Reading a predicted interface, one substitution at a time

The target is an Mrr domain-containing protein of the type IV restriction endonuclease family, from Candidatus Bathyarchaeota archaeon. The binder is a 73-residue minibinder. Everything here, structures and binding effects alike, comes from computation; nobody has made these proteins or tested them in a laboratory.

Target sequence: MRKPLKELAARYFRRLGYTVETDVELGDSVGKTHKLDMVVKKGGEVRPVWIKDWKRTIGVNIIIGVDTEAEELGLGPPVVIGTRFSDRARSYANRRGITLLTPLDLEELL
Starting binder sequence: SEDDELYLDPDMAKDPEAFAALIRRFLRRRRAAGGGGDDDEDDEEDRQLIKNMRRAYRRFKDDPEIAELIAQL

In silico complex, binder last:
Amino acid sequence: MRKPLKELAARYFRRLGYTVETDVELGDSVGKTHKLDMVVKKGGEVRPVWIKDWKRTIGVNIIIGVDTEAEELGLGPPVVIGTRFSDRARSYANRRGITLLTPLDLEELL
Amino acid sequence: SEDDELYLDPDMAKDPEAFAALIRRFLRRRRAAGGGGDDDEDDEEDRQLIKNMRRAYRRFKDDPEIAELIAQL
């Protein structure tokens, strides 16, 4: 039985020295509420994390959406954790400084 | 065209003609496909694209063509 991706992600960030908060609701500067799967904090840096445990490849529209939400919240570079990402999603993330992680990445912590 | 992946590039979001064209392509694809994908993950992709388009629409809210297209989403 595969462990939930959120649990694996929490372990990954804790091993890297982050404080991890799950299922976080935050208000932005205009009063809109955003629900985040996770927020990770280290050394004053706060990064929002989205977890997409999908059976299919995660497309660029998802990455654009989280990029926009992170900007609206004024938080650090977003992290998206998912099974697989399309080439277009990876290209967009690279240009925008968004970190994409797969279960393999989370399990190969060094 | 044969482009099955629709997305709102940030540069496209600044060009009203390109933005309107994207919305029309999405509406045509949705009508042809019967209104959705084959699972909840496909629906979430479409919902996110719609959110991205509605957010970008704020820049063009005085454009009646774009307003009419957005109303069809």

In its modelled pose, the starting design meets the target through two regions: the loop at its beginning and its third helix. In the loop, binder E5 forms a salt bridge with target R88, the backbone of L6 hydrogen-bonds to N61, and Y7 lies against V60 and R88. Just beyond, P10 rests on Y92. Along helix 3, E41 and D42 face target R56, E44 pairs with K52, and E45 reaches the backbone of G59. Q48 and L49 cover N61 and its neighbours, N52 hydrogen-bonds to the backbone of N61, and R55 forms a salt bridge with E72 while sitting uncomfortably near K32, which is also positive. This is the first parent sequence. For each design below, try to answer before reading on.

Could you give me your best estimate of whether A18→K together with D46→N strengthens, weakens or preserves binding to the target?
Prediction: Preserves it, by this estimate. Position 18 is in helix 2 and position 46 in helix 3, and neither side chain has a lasting contact with the target before or after. The one gain is elsewhere, where E5 hydrogen-bonds to the backbone of V60. A likely reason for the small effect is that both changes in charge fall away from the interface. The parent sequence stays as it is.

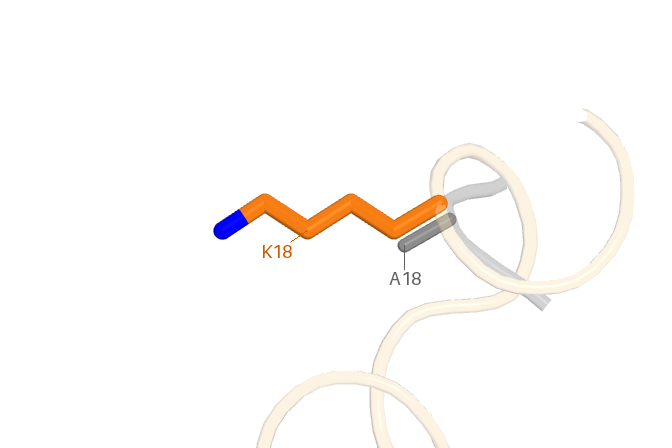
A18→K in close-up, with the old side chain gray and the new one orange; no target residue is near enough to be drawn in blue. Throughout, dashed lines are the polar contacts of just the one model drawn; some don't hold up in repeat predictions, and the text doesn't count them.

What's the binding outcome of D15→N plus E45→D?
Prediction: No meaningful shift. D15, in a loop, touches nothing on the target, and neither does N15. E45, in helix 3, lies against W54, G59 and I62 and hydrogen-bonds to the backbone of G59; D45 has only slight contact with R56, N61 and I62. Aspartate keeps the charge but is shorter, which probably explains the lost reach. The contacts don't explain why predicted binding holds up regardless. The parent sequence is unchanged.

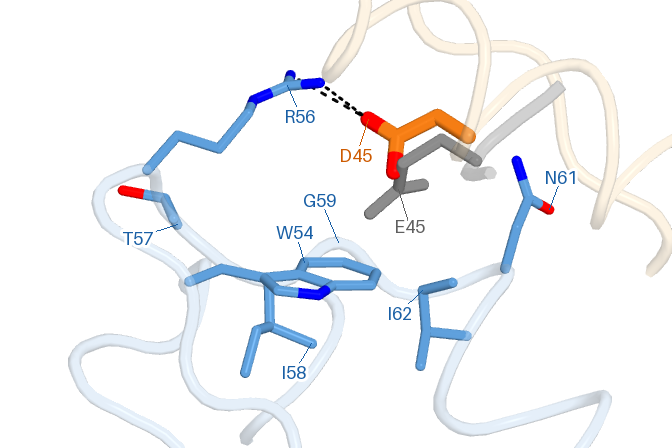
E45→D in close-up, with target residues W54, R56, T57, I58, G59, N61 and I62.

Does R47→A strengthen how the binder holds onto the target?
Prediction: No, binding stays roughly where it was. R47 is in helix 3 but has no lasting target contact, and A47 has none either. Elsewhere, E5 picks up a hydrogen bond to the backbone of V60, while E2 comes near D87, another negative charge. The lost arginine probably matters little because it was not engaging the target. The parent sequence carries on without this substitution.

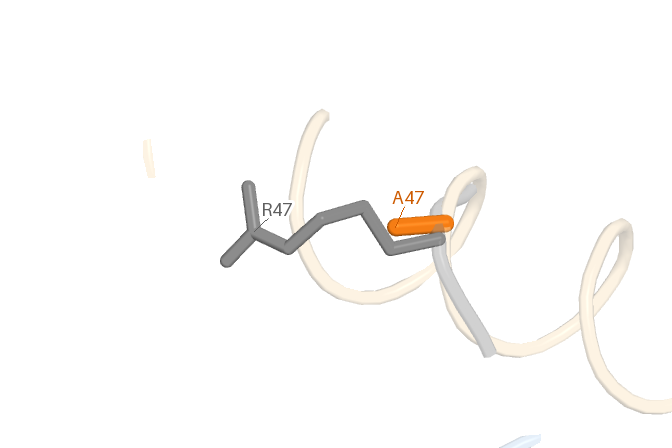
R47→A in close-up; no target residue is near enough to be drawn.

Could you give me your best estimate of whether R55→H strengthens, weakens or preserves binding to the target?
Prediction: Strengthens, by this estimate. R55, in helix 3, touches T68 and forms a salt bridge with E72, but its positive charge is close to that of K32. H55 still touches T68 and hydrogen-bonds to E72, and the clash of charges with K32 is gone. Easing that repulsion while keeping a polar link to E72 is a plausible reason for the gain. R55→H is carried forward in the new parent sequence.

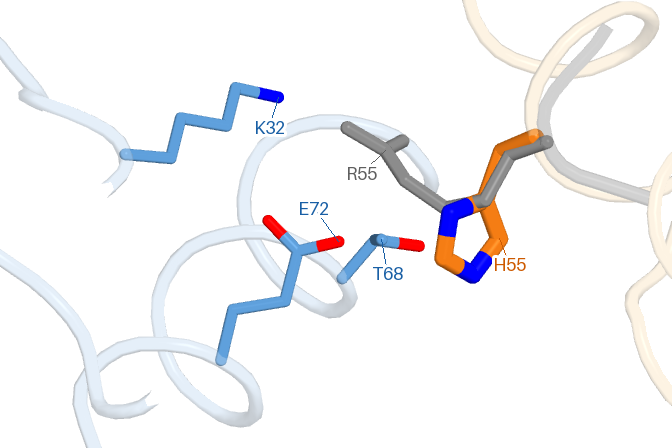
R55→H in close-up, with target residues K32, T68 and E72.

What's the binding outcome of E5→K?
Prediction: An improvement. In the parent sequence, E5 forms a salt bridge with R88 and hydrogen-bonds to the backbone of V60. K5 gives up both and has only light contact with R88. Nearby, E2 now rests on T57, and the side chain of D3 hydrogen-bonds to S86 and to the backbone of D87. There are losses too: Y7 drops its hydrogen bond to R88, and E41 drops its contacts with W54 and the backbone of K55. Since lysine and R88 are both positive, the benefit more likely comes from the rearranged loop than from K5 itself. E5→K joins R55→H in the parent sequence.

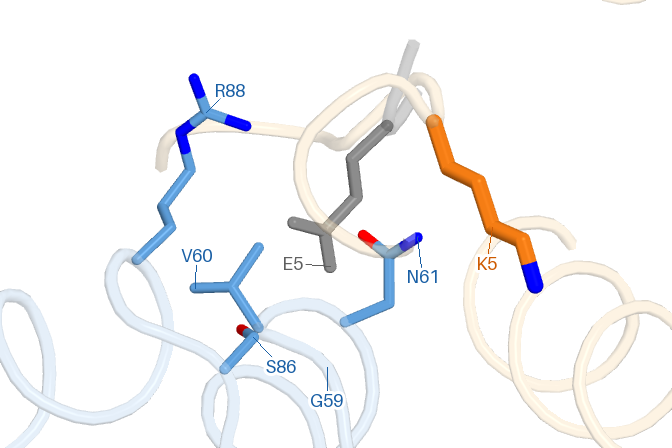
E5→K in close-up, with target residues G59, V60, N61, S86 and R88.

Does L49→V, made with R58→Y, strengthen how the binder holds onto the target?
Prediction: No, binding gets much weaker. Both positions are in helix 3. V49 still touches N61 as L49 did, but Y58 has no lasting contact where R58 formed a salt bridge with E72. The whole binder also settles differently, and E2 and D3 lose their contacts with T57, S86 and the backbone of D87. Tyrosine cannot replace arginine's charge opposite E72, which may contribute, though the pair does not show which substitution does the harm. The parent sequence is kept.

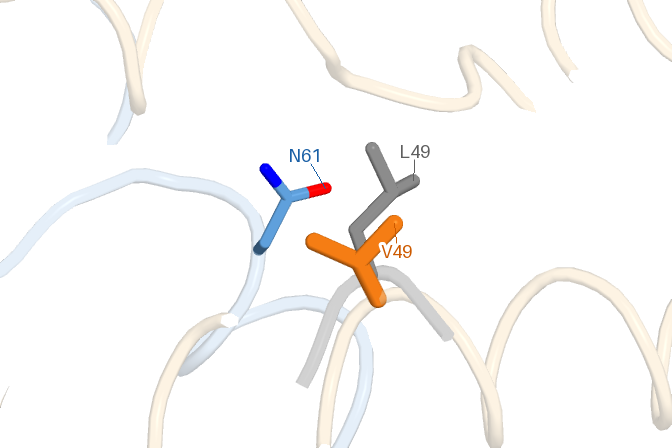
L49→V in close-up, with target residue N61.

Could you give me your best estimate of whether R28→A strengthens, weakens or preserves binding to the target?
Prediction: Weakens, and by a large margin. R28 is in helix 2 and touches nothing on the target, and the same is true of A28. Yet E2 leaves T57, and D3 loses its hydrogen bonds to S86 and the backbone of D87, while E41 regains W54 and the backbone of K55. The contacts don't show how a residue away from the interface brings this about. The parent sequence keeps R28.

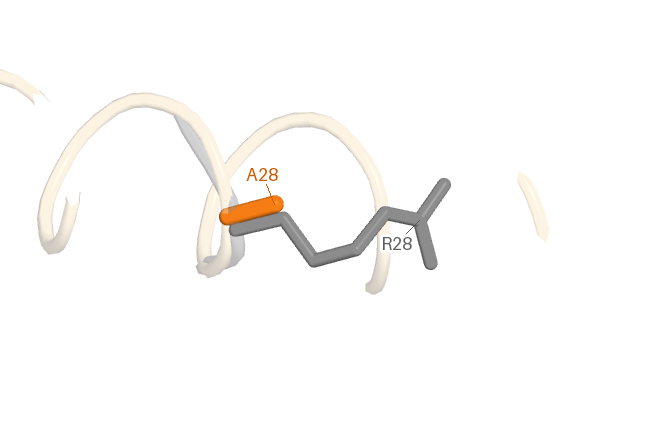
R28→A in close-up; no target residue is near enough to be drawn.

What's the binding outcome of Y7→I combined with L49→E?
Prediction: A large reduction. In the parent sequence, Y7 lies against V60 and R88 from the loop, and L49 covers N61 from helix 3. With both replaced, the modelled placement is too uncertain for new contacts to be read. One substitution removes an aromatic ring and the other puts a charge where a nonpolar side chain was; either could plausibly hurt, and the design cannot separate them. Neither is carried forward.

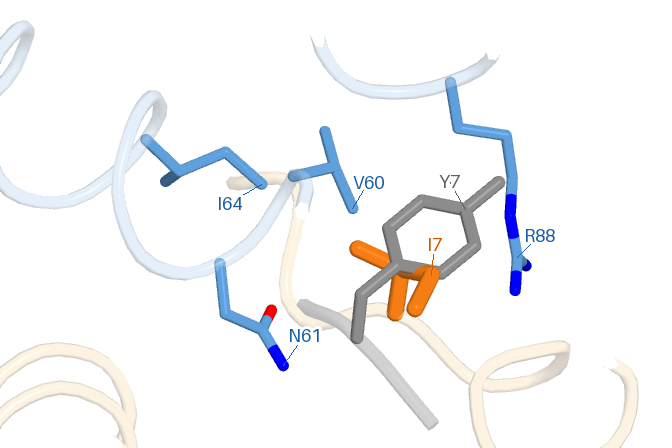
Y7→I in close-up, with target residues V60, N61, I64 and R88.

Does E41→M, paired with Q48→Y, strengthen how the binder holds onto the target?
Prediction: No, binding gets weaker. In helix 3, E41 forms a salt bridge with R56; M41 touches R56 and W54 but has no charge to offer. Y48 keeps N61 and I62 and hydrogen-bonds to K52, but loses G65. In the loop, E2 and D3 again lose T57, S86 and the backbone of D87. The missing charge opposite R56 may be part of the cause, though the two substitutions are not tested apart. The parent sequence stands.

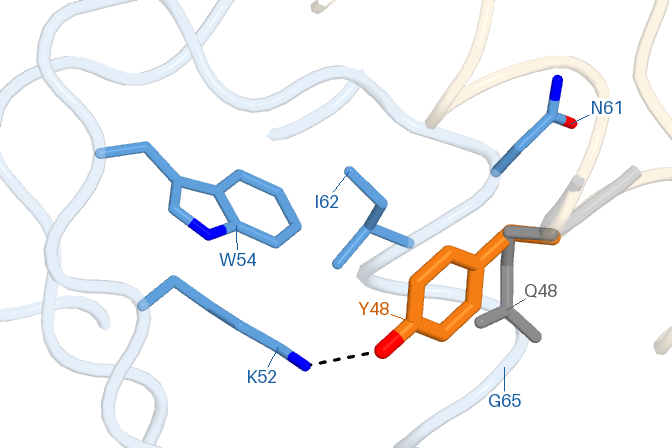
Q48→Y in close-up, with target residues K52, W54, N61, I62 and G65.

Could you give me your best estimate of whether D39→S strengthens, weakens or preserves binding to the target?
Prediction: Weakens, by this estimate. D39 is in the loop before helix 3 and has no lasting target contact; S39 only grazes R56. The more telling change is at E45, which loses its hydrogen bonds to the backbone of G59 and N61. K5 also ends up near R56, positive beside positive. Removing a negative charge in the neighbourhood of R56 may be unhelpful, but that is a tentative reading. D39 remains in the parent sequence.

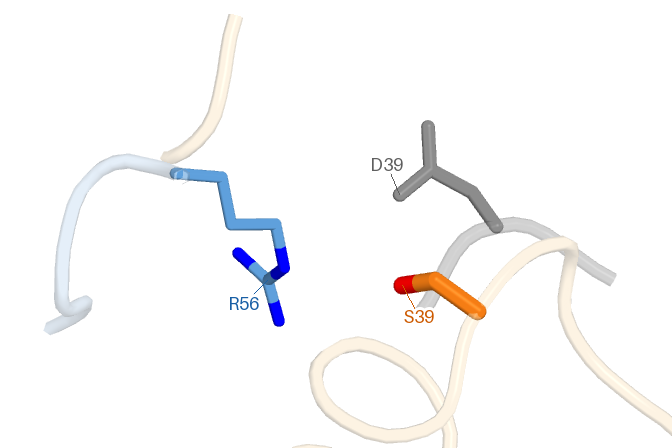
D39→S in close-up, with target residue R56.

What's the binding outcome of D9→T?
Prediction: A large reduction. Position 9 is in the first loop, and neither D9 nor T9 makes a lasting contact here. Around it, Y7 gains a hydrogen bond to R88, but E2 loses T57 and D3 loses S86 and the backbone of D87. Perhaps the loop settles differently without this negative charge, though the contacts at position 9 don't explain the size of the drop. The parent sequence keeps D9.

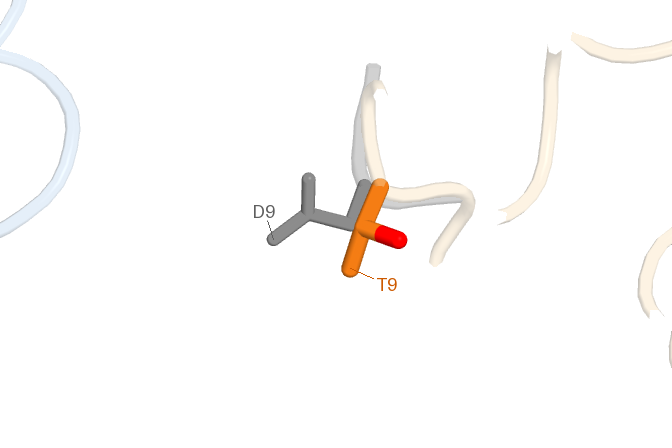
D9→T in close-up; no target residue is near enough to be drawn.

Does D3→M strengthen how the binder holds onto the target?
Prediction: No, binding gets much weaker. In the parent sequence, the side chain of D3 hydrogen-bonds to S86 and to the backbone of D87 and R88, despite D87's matching negative charge. M3 has only slight contact with N61. E2 also leaves T57, and E45 loses the backbone of N61, while E41 regains W54 and the backbone of K55. Methionine's nonpolar side chain cannot replace those hydrogen bonds, a likely reason for the loss. D3 stays.

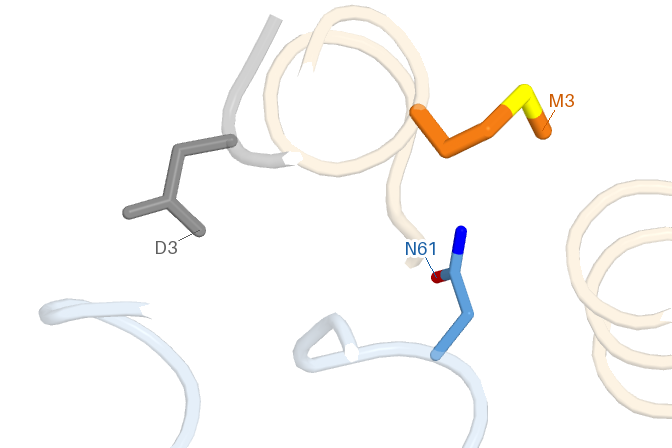
D3→M in close-up, the old binder laid onto the new pose, with target residue N61.

Could you give me your best estimate of whether L8→E strengthens, weakens or preserves binding to the target?
Prediction: Weakens, and heavily. L8, in the loop, makes light contact with N61 and I64. E8 makes many more contacts: it touches G59, V60 and R88, and hydrogen-bonds to S86 and the backbone of V60. But the binder sits differently, and D3 loses S86 and the backbone of D87 while E2 loses T57. The charged side chain probably draws the loop into a less favorable arrangement, so more contacts at one position do not mean a better design. The parent sequence is unchanged.

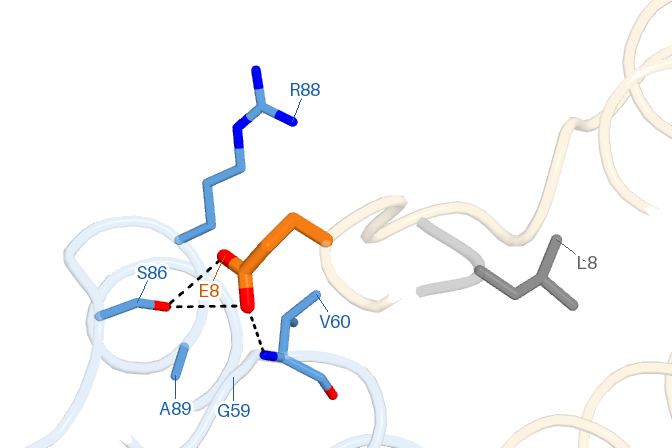
L8→E in close-up, the old binder laid onto the new pose, with target residues G59, V60, S86, R88 and A89.

What's the binding outcome of Q48→S?
Prediction: A large reduction. Q48, in helix 3, covers N61, I62 and G65; S48 keeps the first two and loses G65. Nearby, E45 loses its hydrogen bonds to the backbone of G59 and N61, while Y7 and E41 gain contacts. Both side chains are polar, so serine's shorter length is the likelier problem. Q48 stays in the parent sequence.

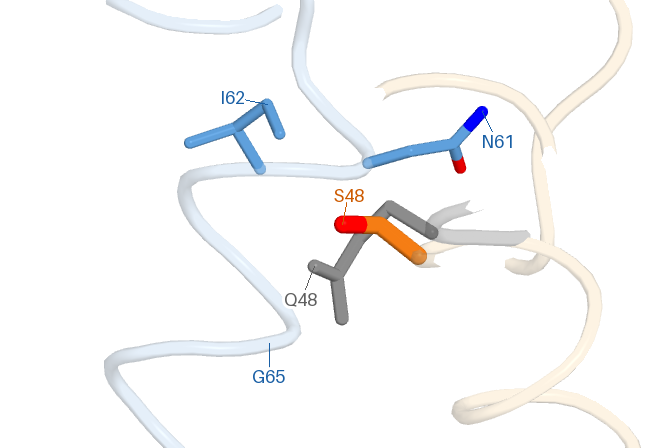
Q48→S in close-up, with target residues N61, I62 and G65.

Does L8→M, together with E44→I, strengthen how the binder holds onto the target?
Prediction: Yes, it strengthens binding. M8 makes the same light contact with N61 and I64 as L8. In helix 3, both E44 and I44 lie against W54. P10 gains contact with I64, and E45 loses I62. A nonpolar side chain should suit the aromatic face of W54 better than a charged one, but the pair does not isolate that effect. Both substitutions are carried forward, beside R55→H and E5→K.

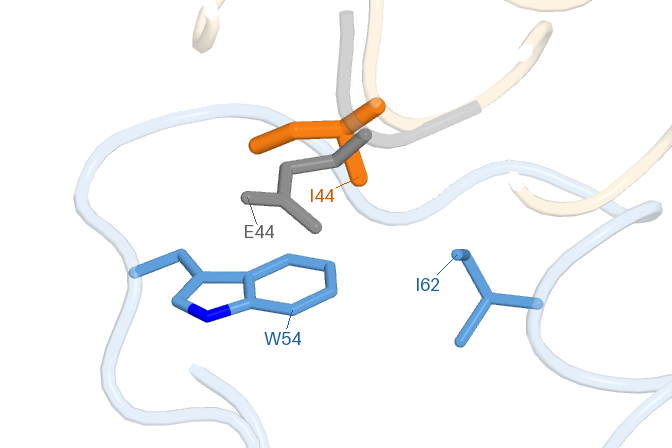
E44→I in close-up, with target residues W54 and I62.

Could you give me your best estimate of whether E45→L with H55→K strengthens, weakens or preserves binding to the target?
Prediction: Weakens, by a wide margin. In the parent sequence, E45 hydrogen-bonds to the backbone of G59 and N61, and H55 touches T68 and hydrogen-bonds to E72. The new placement is too uncertain to say what L45 and K55 touch. Leucine cannot form E45's side-chain hydrogen bonds, and lysine returns a full positive charge to the area near K32; both are plausible causes, and neither is isolated. The parent sequence holds.

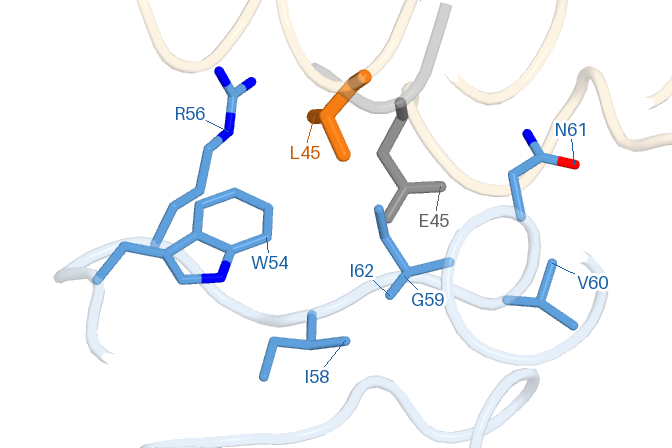
E45→L in close-up, with target residues W54, R56, I58, G59, V60, N61 and I62.

What's the binding outcome of Q48→H and N52→Q, made together?
Prediction: A large reduction. Q48 covers N61 and I62, and N52 hydrogen-bonds to the backbone of N61. No dependable contacts can be read for H48 or Q52. Both replacements are polar, so a change in size or shape next to N61 may be what matters, but the contacts cannot settle it or divide the blame. The parent sequence keeps Q48 and N52.

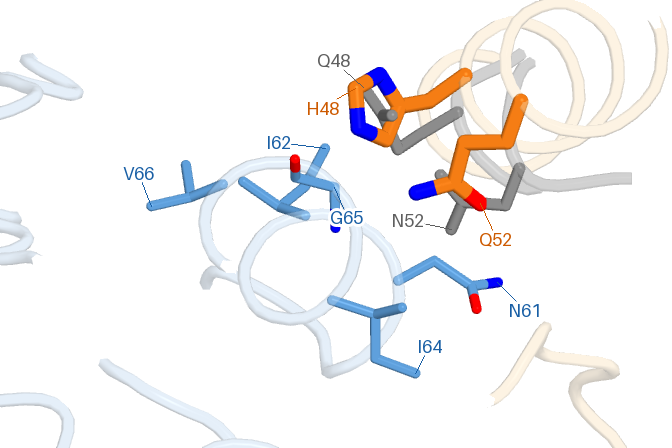
Q48→H and N52→Q in close-up, with target residues N61, I62, I64, G65 and V66.

Does E2→V, combined with D11→E, strengthen how the binder holds onto the target?
Prediction: Yes, it strengthens binding. E2 rests on T57 from the loop; V2 rests on T57 and G59. Position 11, in helix 1, has no lasting target contact in either form. E45 regains I62, and D3 no longer sits awkwardly close to the charge of D87. A small nonpolar side chain seems to suit the T57 and G59 surface, though the credit cannot be assigned to E2→V alone. Both substitutions enter the parent sequence.

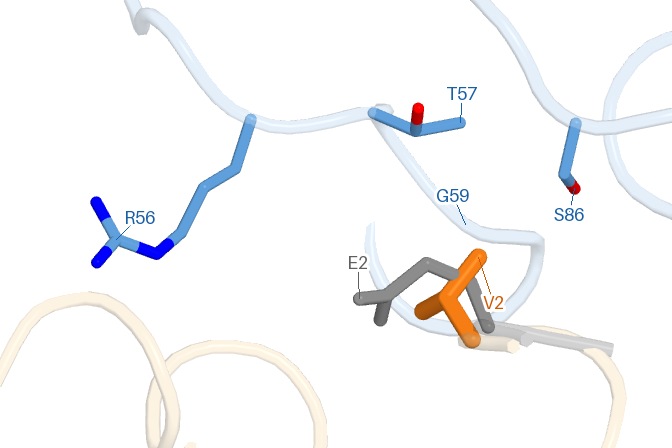
E2→V in close-up, with target residues R56, T57, G59 and S86.

This last design is the best overall, and it is predicted to bind far better than the starting one. It carries E2→V, E5→K, L8→M, D11→E, E44→I and R55→H.

Final binder sequence: SVDDKLYMDPEMAKDPEAFAALIRRFLRRRRAAGGGGDDDEDDIEDRQLIKNMRHAYRRFKDDPEIAELIAQL

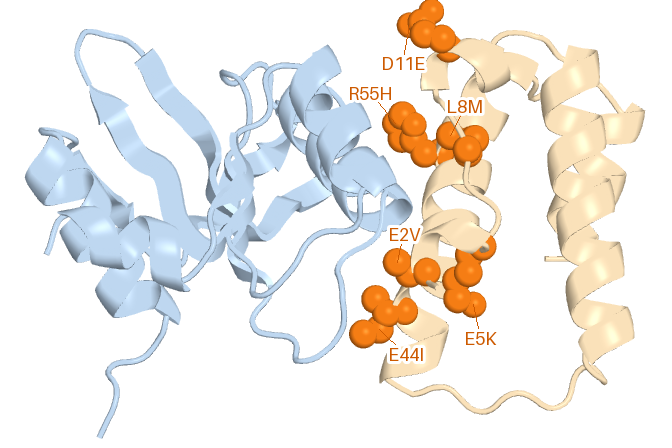
The whole final complex, with the target pale blue, the binder pale orange, and the side chains that differ from the start shown as orange spheres.

What does this target want from a binder? In the first loop, the predictions favor aspartate at position 3, where it hydrogen-bonds to S86 and the backbone of D87 and R88. Every design that loses D3's contacts with S86 and D87 is predicted to be weaker. Position 2 seems to suit a small nonpolar side chain, and position 5 favors lysine over glutamate. Position 8 should stay nonpolar, since glutamate is costly there. Tyrosine at 7 looks worth keeping, though its replacement is tested only alongside another change.

Along helix 3, acidic side chains at 41 and 42 suit R56, and a nonpolar one at 44 probably suits W54. Glutamate at 45 reaches the backbone of G59 and N61; aspartate is tolerated in one early pair, while leucine appears only in a pair that fares badly. Glutamine at 48 is clearly preferred to serine, and its other replacements fare badly in pairs. L49 and N52 both serve N61, and the paired changes there give no reason to replace them. Histidine at 55 is favored over arginine near K32 and E72, and R58 offers a positive charge to E72.

The predictions advise against uncharged side chains at position 3, a charge at position 8 and a shortened side chain at position 48. Nor does lack of contact make a position free to change: substitutions at 18, 46, 15 and 47 leave predicted binding about level, but those at 9, 28 and 39 weaken it.